# Designing an antibody Fv against a bacterial Trm112 family protein

The surface covered by the starting antibody centred on a short, largely hydrophobic helix near the N-terminus of the target, a bacterial Trm112 family protein. It extended to the chain ends and a nearby acidic loop.

Target sequence: MALDPFLLDLLQDPVDHGPLRYVASLDVLYNPRTRRAYAVSDEIAVLLPGESREVDEAEHERLMGDPTGRDTGRA

Starting heavy and light variable domains: VH: QVQLQQSGPELVKPGASVKISCKASGYDIDDDIMNWVKQRPGQGLEWIGRINPDKSKSNYSEKFKGKATLTADKSSSTAYMHLSSLTSVDSAVYFCARSYWIGLRTVPMDYWGQGTSVTVSS VL: DILLTQSPAILSVSPGERVSLSCRASQSVGKYLHWYQQRTNGSPRPLIKYASKLVSGIPSRFSGSGSGTDFTLNINSVESEDIADYFCQQTFTSVLTFGAGTKLELK

Backbone model:
């Protein structure tokens, strides 16, 4: 399924307002600066600070190395 | 309650331009996406394009590139569509319509303006 | 652009009849297919979102089904207030498109 590039370019972290890494294979929006991940369910993401989870070093490496990853927030 | 109030009818000559306004109330226009839709008499709906007022980012249907330009003014809570070089095929009713934005897809257009009639006559 | 083909173009019915309106996409749109109603001289209003989710405030006689390329809007017992044009719309791609519509009219 193709993502909407217009909306991807608008998505930013709710706290630091910086870009996120969308990893399609895992359906997450990841902030590598804070090591926080936001789940995507049925292409819906709740970008609230309290809805994030912490990512450990092993998962960080998997998320950053996943070939399906795309940067957001370039708008 | 969300309301979208559009500017009144326009009667213009071929070659002219018009600017249609869509004033939003009941929400912050920077939070969502504003769409514009054309409807010619006896015909269906055509999506023109959309704008995120916060980032001033727009995308357009290919058919309307060069015809329509979308802008917004946060201080007046108003979205605008400028239509240039009008001809008889541009005679239509034009709607603004909000898409509430969640995640990687917009929701459908939930609130619509009342429509603005544009008539191009020689 | 994704082409949405609605059929029939015009459907004549009597009050109380069950009707089904079709929308076919030229390629898969998943469940990102929505239905709108437009009464004469009115603005469109959403009826069904994401193929099958009834919009708040819409009567339960309306329902939607389908995924991928084939979608159906059902009205299980048509009322006179349902006389309107019905449009499908996809939000799967960044270029949004509508079907040409089905006009529902009384016999």
């Amino acid at each position: 399924m193709a993502l909407d590039p217009f909306l991807l370019d608008l998505l930013q972290d709710p706290v630091d307002h910086g870009p996120l890494r969308y990893v399609a294979s895992l359906d997450v929006l990841y902030n590598p600066r804070t090591r926080r991940a936001y789940a995507v369910s049925d292409e819906i993401a709740v970008l609230l600070p309290g809805e994030s989870r912490e990512v450990d070093e092993a998962e960080h490496e998997r998320l950053m190395g996943d070939p399906t990853g795309r940067d957001t927030g370039r708008a | 309650q969300v309301q979208l109030q559009q500017s009144g009818p326009e009667l213009v000559k071929p070659g002219a331009s018009v600017k249609i306004s869509c004033k939003a109330s009941g929400y912050d226009i920077d939070d969502d996406i504003m769409n514009w839709v054309k409807q010619r008499p006896g015909q269906g709906l055509e999506w023109i394009g959309r704008i995120n007022p916060d980032k001033s980012k727009s995308n357009y249907s290919e058919k309307f590139k060069g015809k329509a330009t979308l802008t917004a003014d946060k201080s007046s809570s108003t979205a605008y569509m400028h239509l240039s070089s009008l001809t008889s095929v541009d005679s239509a009713v034009y709607f603004c319509a909000r898409s509430y934005w969640i995640g990687l897809r917009t929701v459908p257009m939930d609130y619509w303006g009342q429509g603005t009639s544009v008539t191009v006559s020689s | 652009d994704i082409l949405l083909t609605q059929s029939p173009a015009i459907l004549s019915v009597s009050p109380g009849e069950r009707v089904s309106l079709s929308c076919r996409a030229s390629q898969s749109v998943g469940k990102y297919l929505h239905w709108y109603q437009q009464r004469t001289n009115g603005s469109p209003r959403p009826l069904i979102k994401y193929a099958s989710k009834l919009v708040s405030g819409i009567p339960s006689r309306f329902s939607g089904s389908g995924s991928g390329t084939d979608f159906t809007l059902n009205i299980n017992s048509v009322e006179s207030e349902d006389i309107a044009d019905y449009f499908c719309q996809q939000t799967f791609t960044s270029v949004l498109t509508f079907g040409a519509g089905t006009k529902l009219e009384l016999k």

All structures and binding outcomes here were computed, not measured, and could be mistaken. Numbering runs sequentially along each chain. Antibody residues are marked heavy or light, and all others belong to the target.

Initially, heavy CDR-H2 lay against Phe6 and Leu10 of the helix and formed a salt bridge to Asp4. CDR-H3 covered Leu7, Leu11 and the loop around Glu43, while the light chain reached Met1 and Glu43. Each design was built on the best design so far, and its replacements were kept only if the prediction improved.

## CDR-H2 and its neighbours

The first design, heavy R50K with light S94G, had a negative binding outlook in the prediction. Heavy Arg50 had paired with Asp4 and rested against Phe6, whereas light Ser94 only grazed Asp4 and Pro5. Lysine keeps the charge but lacks arginine's flat, branched tip, which may have mattered. The variant could not be placed reliably on the target, so its contacts were unknown.

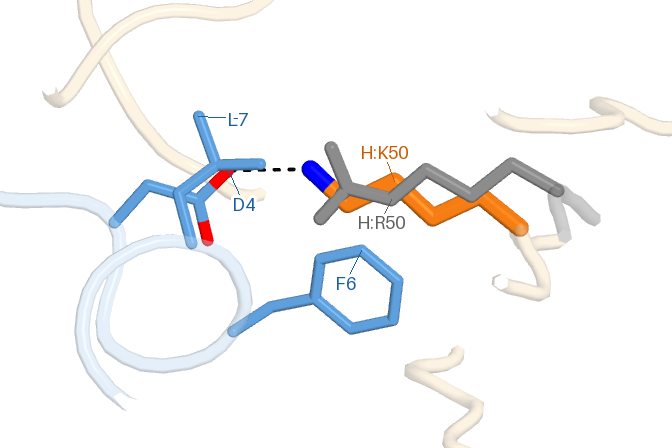
Heavy R50K near Asp4, Phe6 and Leu7, with the old side chain gray, the new one orange and target residues blue. Each close-up shows one of several predicted models, with close polar atoms joined by dashes; the discussion ignores those that don't recur across predictions.

With heavy S58R/L104Y and light S94A, the antibody was predicted to bind less well, and its placement was uncertain. Heavy Leu104 had nestled among Leu3, Leu11, Tyr22 and Glu43, where a larger, polar-tipped ring might fit poorly. Both serines had been marginal contacts.

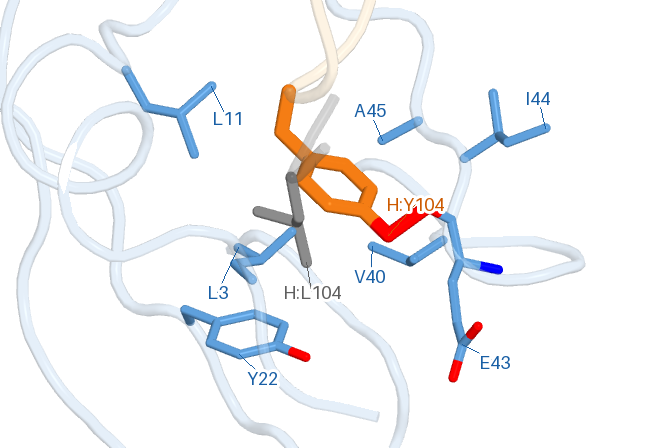
Heavy L104Y amid Leu3, Leu11, Tyr22, Val40 and Glu43.

Heavy N52L/T106S with light F92G was expected to weaken the complex. The original side chains had touched Leu10, Leu7 and Met1, respectively. Glycine removed the ring that met Met1, a possible cost, but no dependable model emerged to separate the effects.

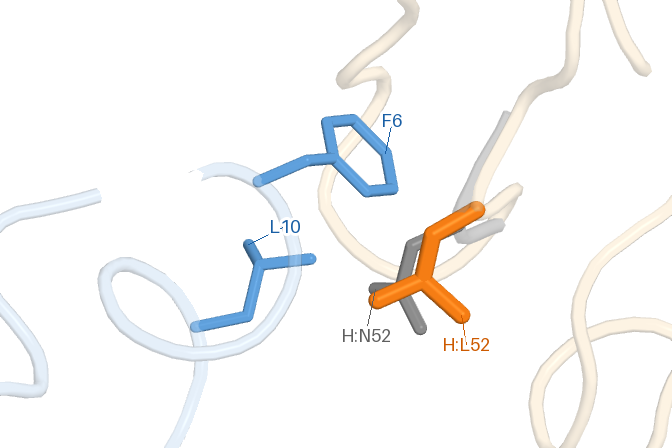
Heavy N52L beside Phe6 and Leu10.

Once heavy K55F/K57I/T106S and light Y32E were made, the predicted interaction was undermined and the binding geometry became unclear. Both heavy lysines had leaned on Leu10, and light Tyr32 had hydrogen-bonded to Glu43. A glutamate facing Glu43 could have introduced repulsion.

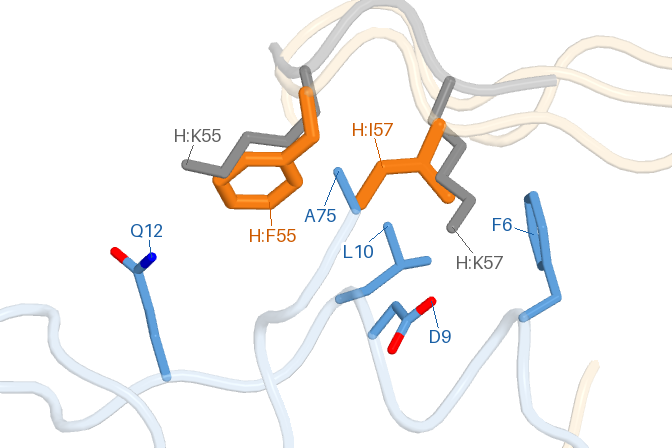
Heavy K55F/K57I near Phe6, Asp9, Leu10, Gln12 and Ala75.

Carrying heavy I33W/N52G, the antibody was a weaker binder in the calculation, with no trustworthy placement. Heavy Ile33 had touched Phe6, and heavy Asn52 had touched Leu10. Tryptophan may have crowded the helix, while glycine left no side chain to meet it.

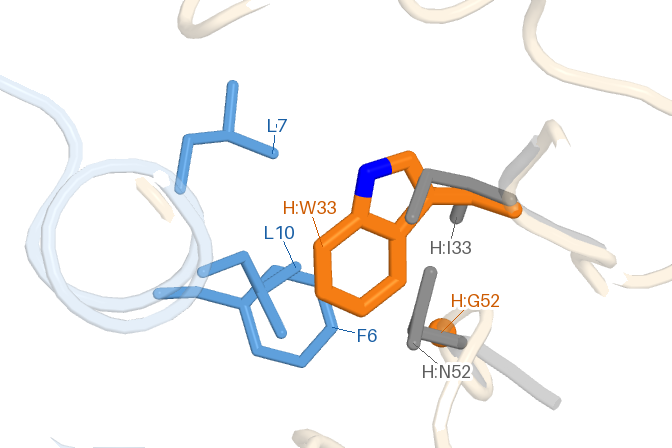
Heavy I33W/N52G laid onto the earlier design's pose, near Phe6, Leu7 and Leu10.

## CDR-H3 and the approach to the helix

For heavy W101L/R105K, the computed outlook was unfavourable. Heavy Trp101 had spanned Leu7, Leu10 and Leu11. Heavy Arg105 had lain against Met1, Leu3 and Glu43 and hydrogen-bonded to the Ala2 backbone. The new contacts were unresolved, but less hydrophobic surface and fewer hydrogen-bond donors were plausible costs.

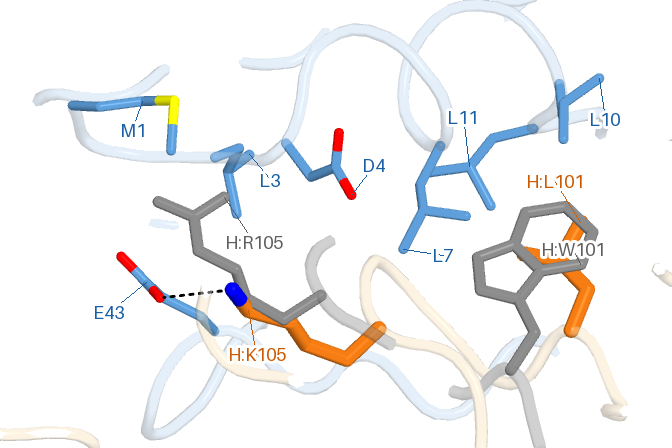
Heavy W101L/R105K near Met1, Leu3, Leu7, Leu10, Leu11 and Glu43.

With heavy R50Y/N59P and light T93V in place, modelled binding was poorer and the arrangement uncertain. Tyrosine could not reproduce the salt bridge to Asp4. Proline may also have distorted the backbone where heavy Asn59 had met Phe6. Light Thr93 had only brushed Asp4.

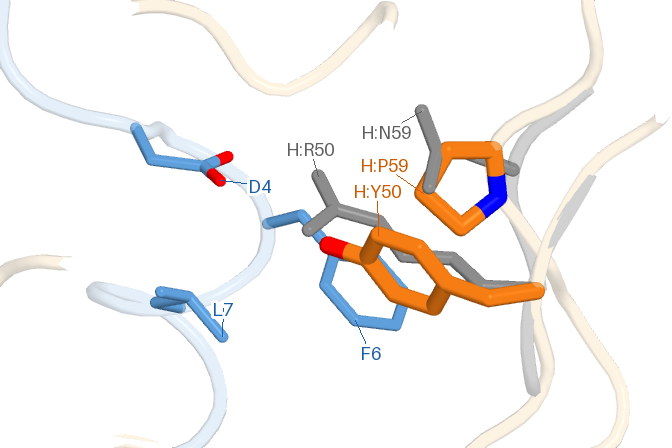
Heavy R50Y/N59P superimposed on the earlier design's pose, with Asp4, Phe6 and Leu7.

Heavy R50Y with light S94I was expected to loosen the complex. This design also lacked a credible placement, even without the proline. That pointed towards heavy Arg50's pairing with Asp4, although the isoleucine introduced near Asp4 and Pro5 could have shared the blame.

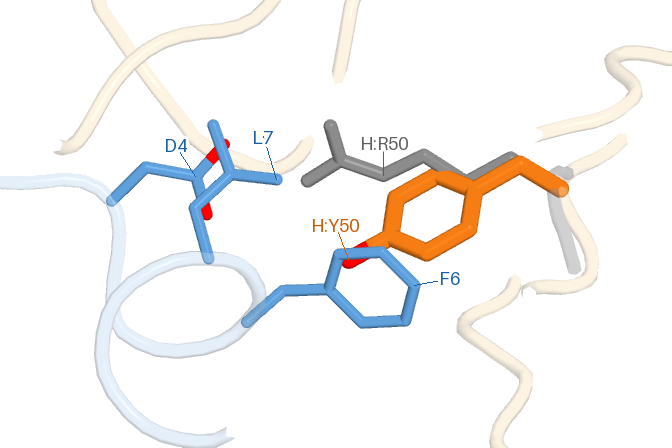
Heavy R50Y overlaid on the earlier design's pose, beside Asp4, Phe6 and Leu7.

Once heavy I33L/K55R/S58L/L104G was introduced, the predicted interaction weakened, leaving no clear binding mode. The first three positions had bordered Phe6 or Leu10. The likeliest loss was heavy Leu104, since glycine offered nothing to Leu11 and Tyr22 and could have slackened the loop that bonded to the Glu43 backbone.

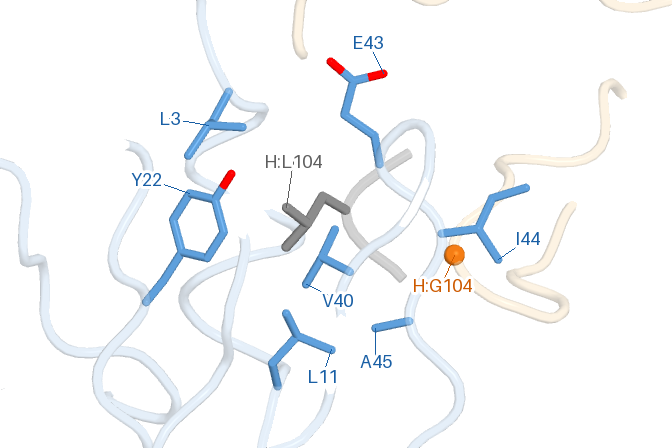
Heavy L104G laid onto the earlier design's pose, among Leu3, Leu11, Tyr22 and Glu43.

## The patch around Leu10

Carrying heavy M34I/K55R/K57Y/W101F, the antibody was predicted to bind more strongly, and it became the best design so far. Heavy Arg55 added hydrogen bonds to the backbones of Leu10 and Ala75. Heavy Tyr57 kept the lysine's contacts with Leu10 and Ala75, reached Phe6 and hydrogen-bonded to Asp9. Its ring and hydroxyl seemed well matched to this partly oily, partly acidic surface.

Heavy Phe101 held Leu7 and Leu10 but lost Leu11, and heavy position 34 had no steady target contact before or after. Elsewhere, heavy Arg105 gained the Asp42 backbone, while light Tyr32 traded Met1 and Glu43 for Ala2. No single replacement could be credited, and K55R had already appeared in a design predicted to be weaker.

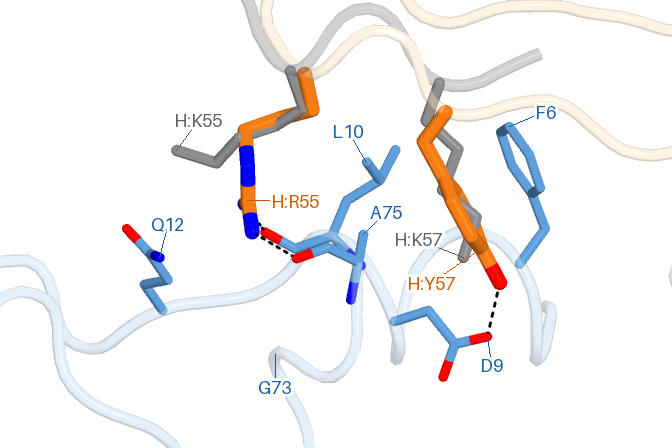
Heavy K55R/K57Y near Phe6, Asp9, Leu10, Gln12 and Ala75.

For heavy N52F/T106S with light V95E, the predicted outlook was strongly positive, making this the best design so far. Heavy Phe52 met Leu10 as the asparagine had, perhaps covering it more fully with a broad ring. Heavy position 106 only skimmed Asp4 and Leu7 before and after, and light position 95 remained without steady contact.

Heavy Arg55 shifted its side-chain contact from Ala75 to a hydrogen bond with Gln12, and heavy Phe101 reached Leu11. These modest changes did not fully explain so large a gain. Leucine at heavy 52 and serine at heavy 106 had both featured in designs predicted to be weaker, so neither hydrophobicity nor the serine guaranteed improvement.

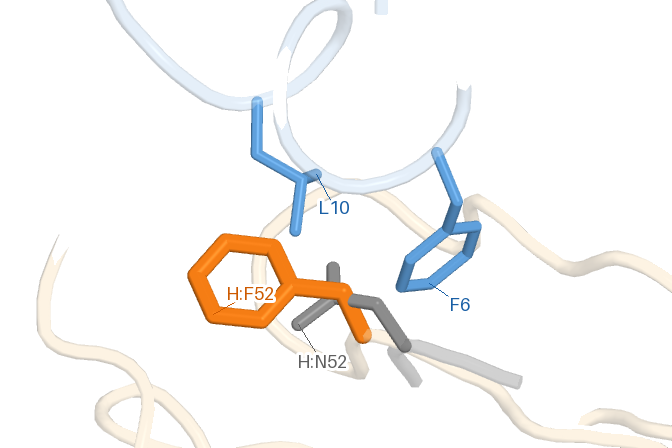
Heavy N52F next to Phe6 and Leu10.

With heavy R55Y/Y57R, the antibody was predicted to bind far worse than the best design so far. Heavy Tyr55 kept the Gln12 hydrogen bond but lost the one to the Leu10 backbone. Heavy Arg57 still touched Leu10 and Ala75 and bonded to the Arg74 backbone, but gave up Phe6 and Asp9. The swap left composition unchanged, suggesting that the position of each group was what mattered.

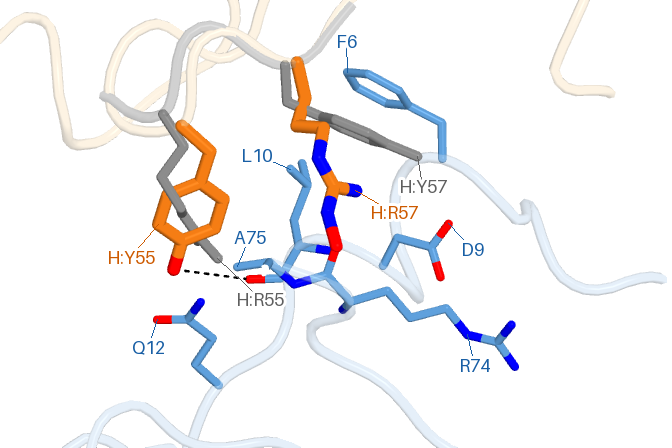
Heavy R55Y/Y57R near Phe6, Asp9, Leu10, Gln12, Arg74 and Ala75.

## The Glu43 loop and the interface rim

Heavy R55S/I102Q/G103Y with light Y32K was expected to weaken the complex greatly. Heavy Ser55 lost the bonds to Leu10 and Gln12. Heavy Gln102 lost the isoleucine's contact with Ile44 and its backbone bond to Ala45. Heavy Tyr103 reached Pro14, away from where the glycine had lain.

Light Tyr32 had regained its Glu43 hydrogen bond in the best design so far, but lysine made no such contact despite its charge. Even the unchanged heavy Leu104 lost Tyr22 and its backbone bond to Glu43, suggesting that CDR-H3 had been displaced, perhaps by the bulk at heavy 103.

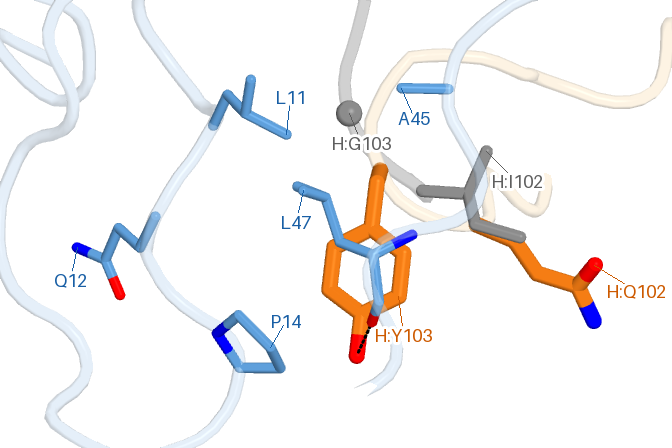
Heavy I102Q/G103Y near Leu11, Gln12, Pro14 and Ala45, with the old binder laid onto the new pose.

Once heavy Y57N/L104F/R105K and light S94F were made, the computed interaction was severely undermined, and no reliable arrangement remained. Heavy Tyr57 had bridged Phe6, Asp9 and Leu10, a long reach for asparagine. Heavy Leu104 had sat among Leu8, Leu11, Tyr22 and Val40, and heavy Arg105 had formed a salt bridge with Asp42. Several anchors were probably disturbed together.

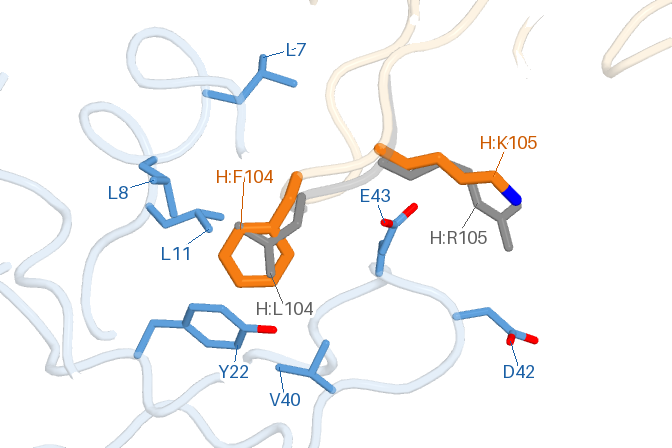
Heavy L104F/R105K near Leu8, Leu11, Tyr22, Val40, Asp42 and Glu43.

Carrying heavy S58T and light T91I, the antibody was a stronger binder in the prediction and became the best design so far. Heavy Thr58 only brushed Phe6, like the serine, and light position 91 had no steady contact in either form. Heavy Arg105 gained a salt bridge to Glu43, while heavy Leu104 lost Leu11. Any benefit was probably indirect, as the replaced residues' own contacts did not explain it.

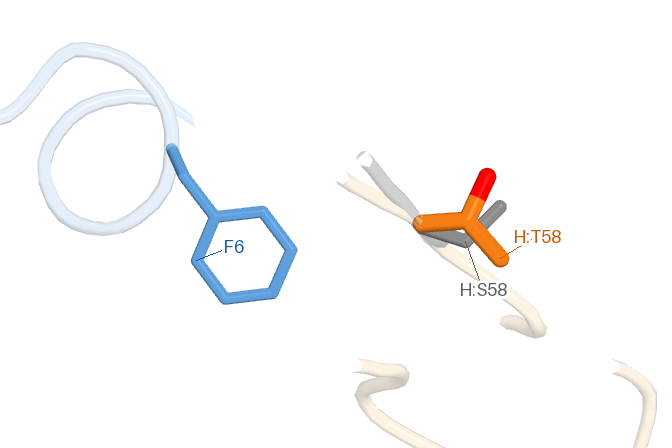
Heavy S58T beside Phe6.

For heavy R50Y/N59S/G103Y/R105W, the predicted outlook was strongly negative, and the antibody's position was unresolved. The replacements removed the arginines that had paired with Asp4 and Glu43 and shortened a side chain touching Phe6. They also put a ring where heavy Gly103 had skirted Leu7, Leu11 and the Glu43 loop, so lost charge pairing and crowding were both plausible.

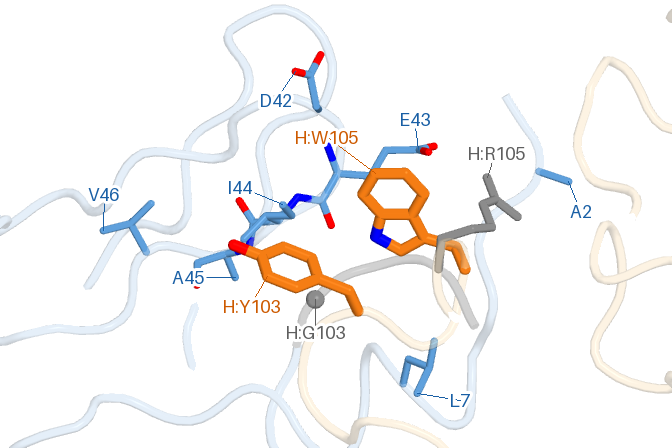
Heavy G103Y/R105W laid onto the earlier design's pose, near Ala2, Leu7, Asp42, Glu43, Ile44 and Ala45.

## What this target wants from a binder

The best design overall carried heavy M34I/N52F/K55R/K57Y/S58T/W101F/T106S and light T91I/V95E. It was predicted to bind far better than the starting antibody, and its interface was modelled with confidence.

Final sequences: VH: QVQLQQSGPELVKPGASVKISCKASGYDIDDDIINWVKQRPGQGLEWIGRIFPDRSYTNYSEKFKGKATLTADKSSSTAYMHLSSLTSVDSAVYFCARSYFIGLRSVPMDYWGQGTSVTVSS VL: DILLTQSPAILSVSPGERVSLSCRASQSVGKYLHWYQQRTNGSPRPLIKYASKLVSGIPSRFSGSGSGTDFTLNINSVESEDIADYFCQQIFTSELTFGAGTKLELK

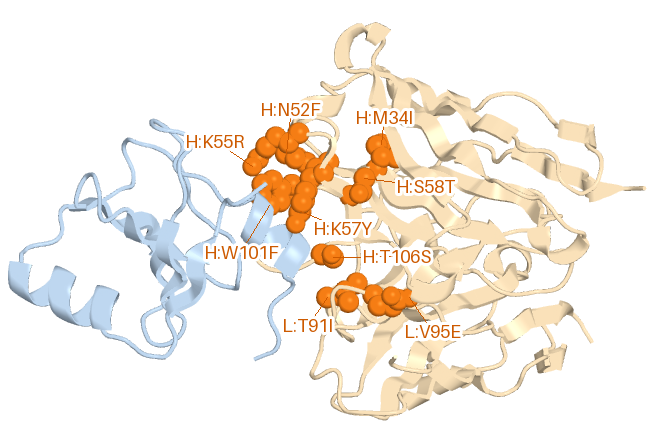
The whole final complex, with the target pale blue, the binder pale orange and side chains that differ from the start as orange spheres.

Because replacements always came in groups, preferences at single positions remained inferences. Along the helix, the predictions favoured aromatic cover: heavy Phe52 on Leu10, heavy Phe101 across Leu7, Leu10 and Leu11, and heavy Tyr57 reaching Phe6 and Asp9. Heavy Ile33 and Asn59 completed the surroundings of Phe6.

At the polar edges they favoured arginine, with heavy 50 facing Asp4, heavy 55 bonding to Gln12 and the Leu10 backbone, and heavy 105 meeting Glu43 and the Ala2 backbone. Along the acidic loop they favoured heavy Ile102, Gly103 and Leu104, an aliphatic pair flanking a glycine and making backbone bonds to Ala45 and Glu43, with light Tyr32 alongside.

The predictions argued against lysine or aromatic rings at heavy 50 and 105, bulk at heavy 103, a ring or glycine at heavy 104, either charge at light 32, and swapping heavy 55 and 57. Every design that altered light Ser94 was also predicted to be weaker, although each changed a major contact as well.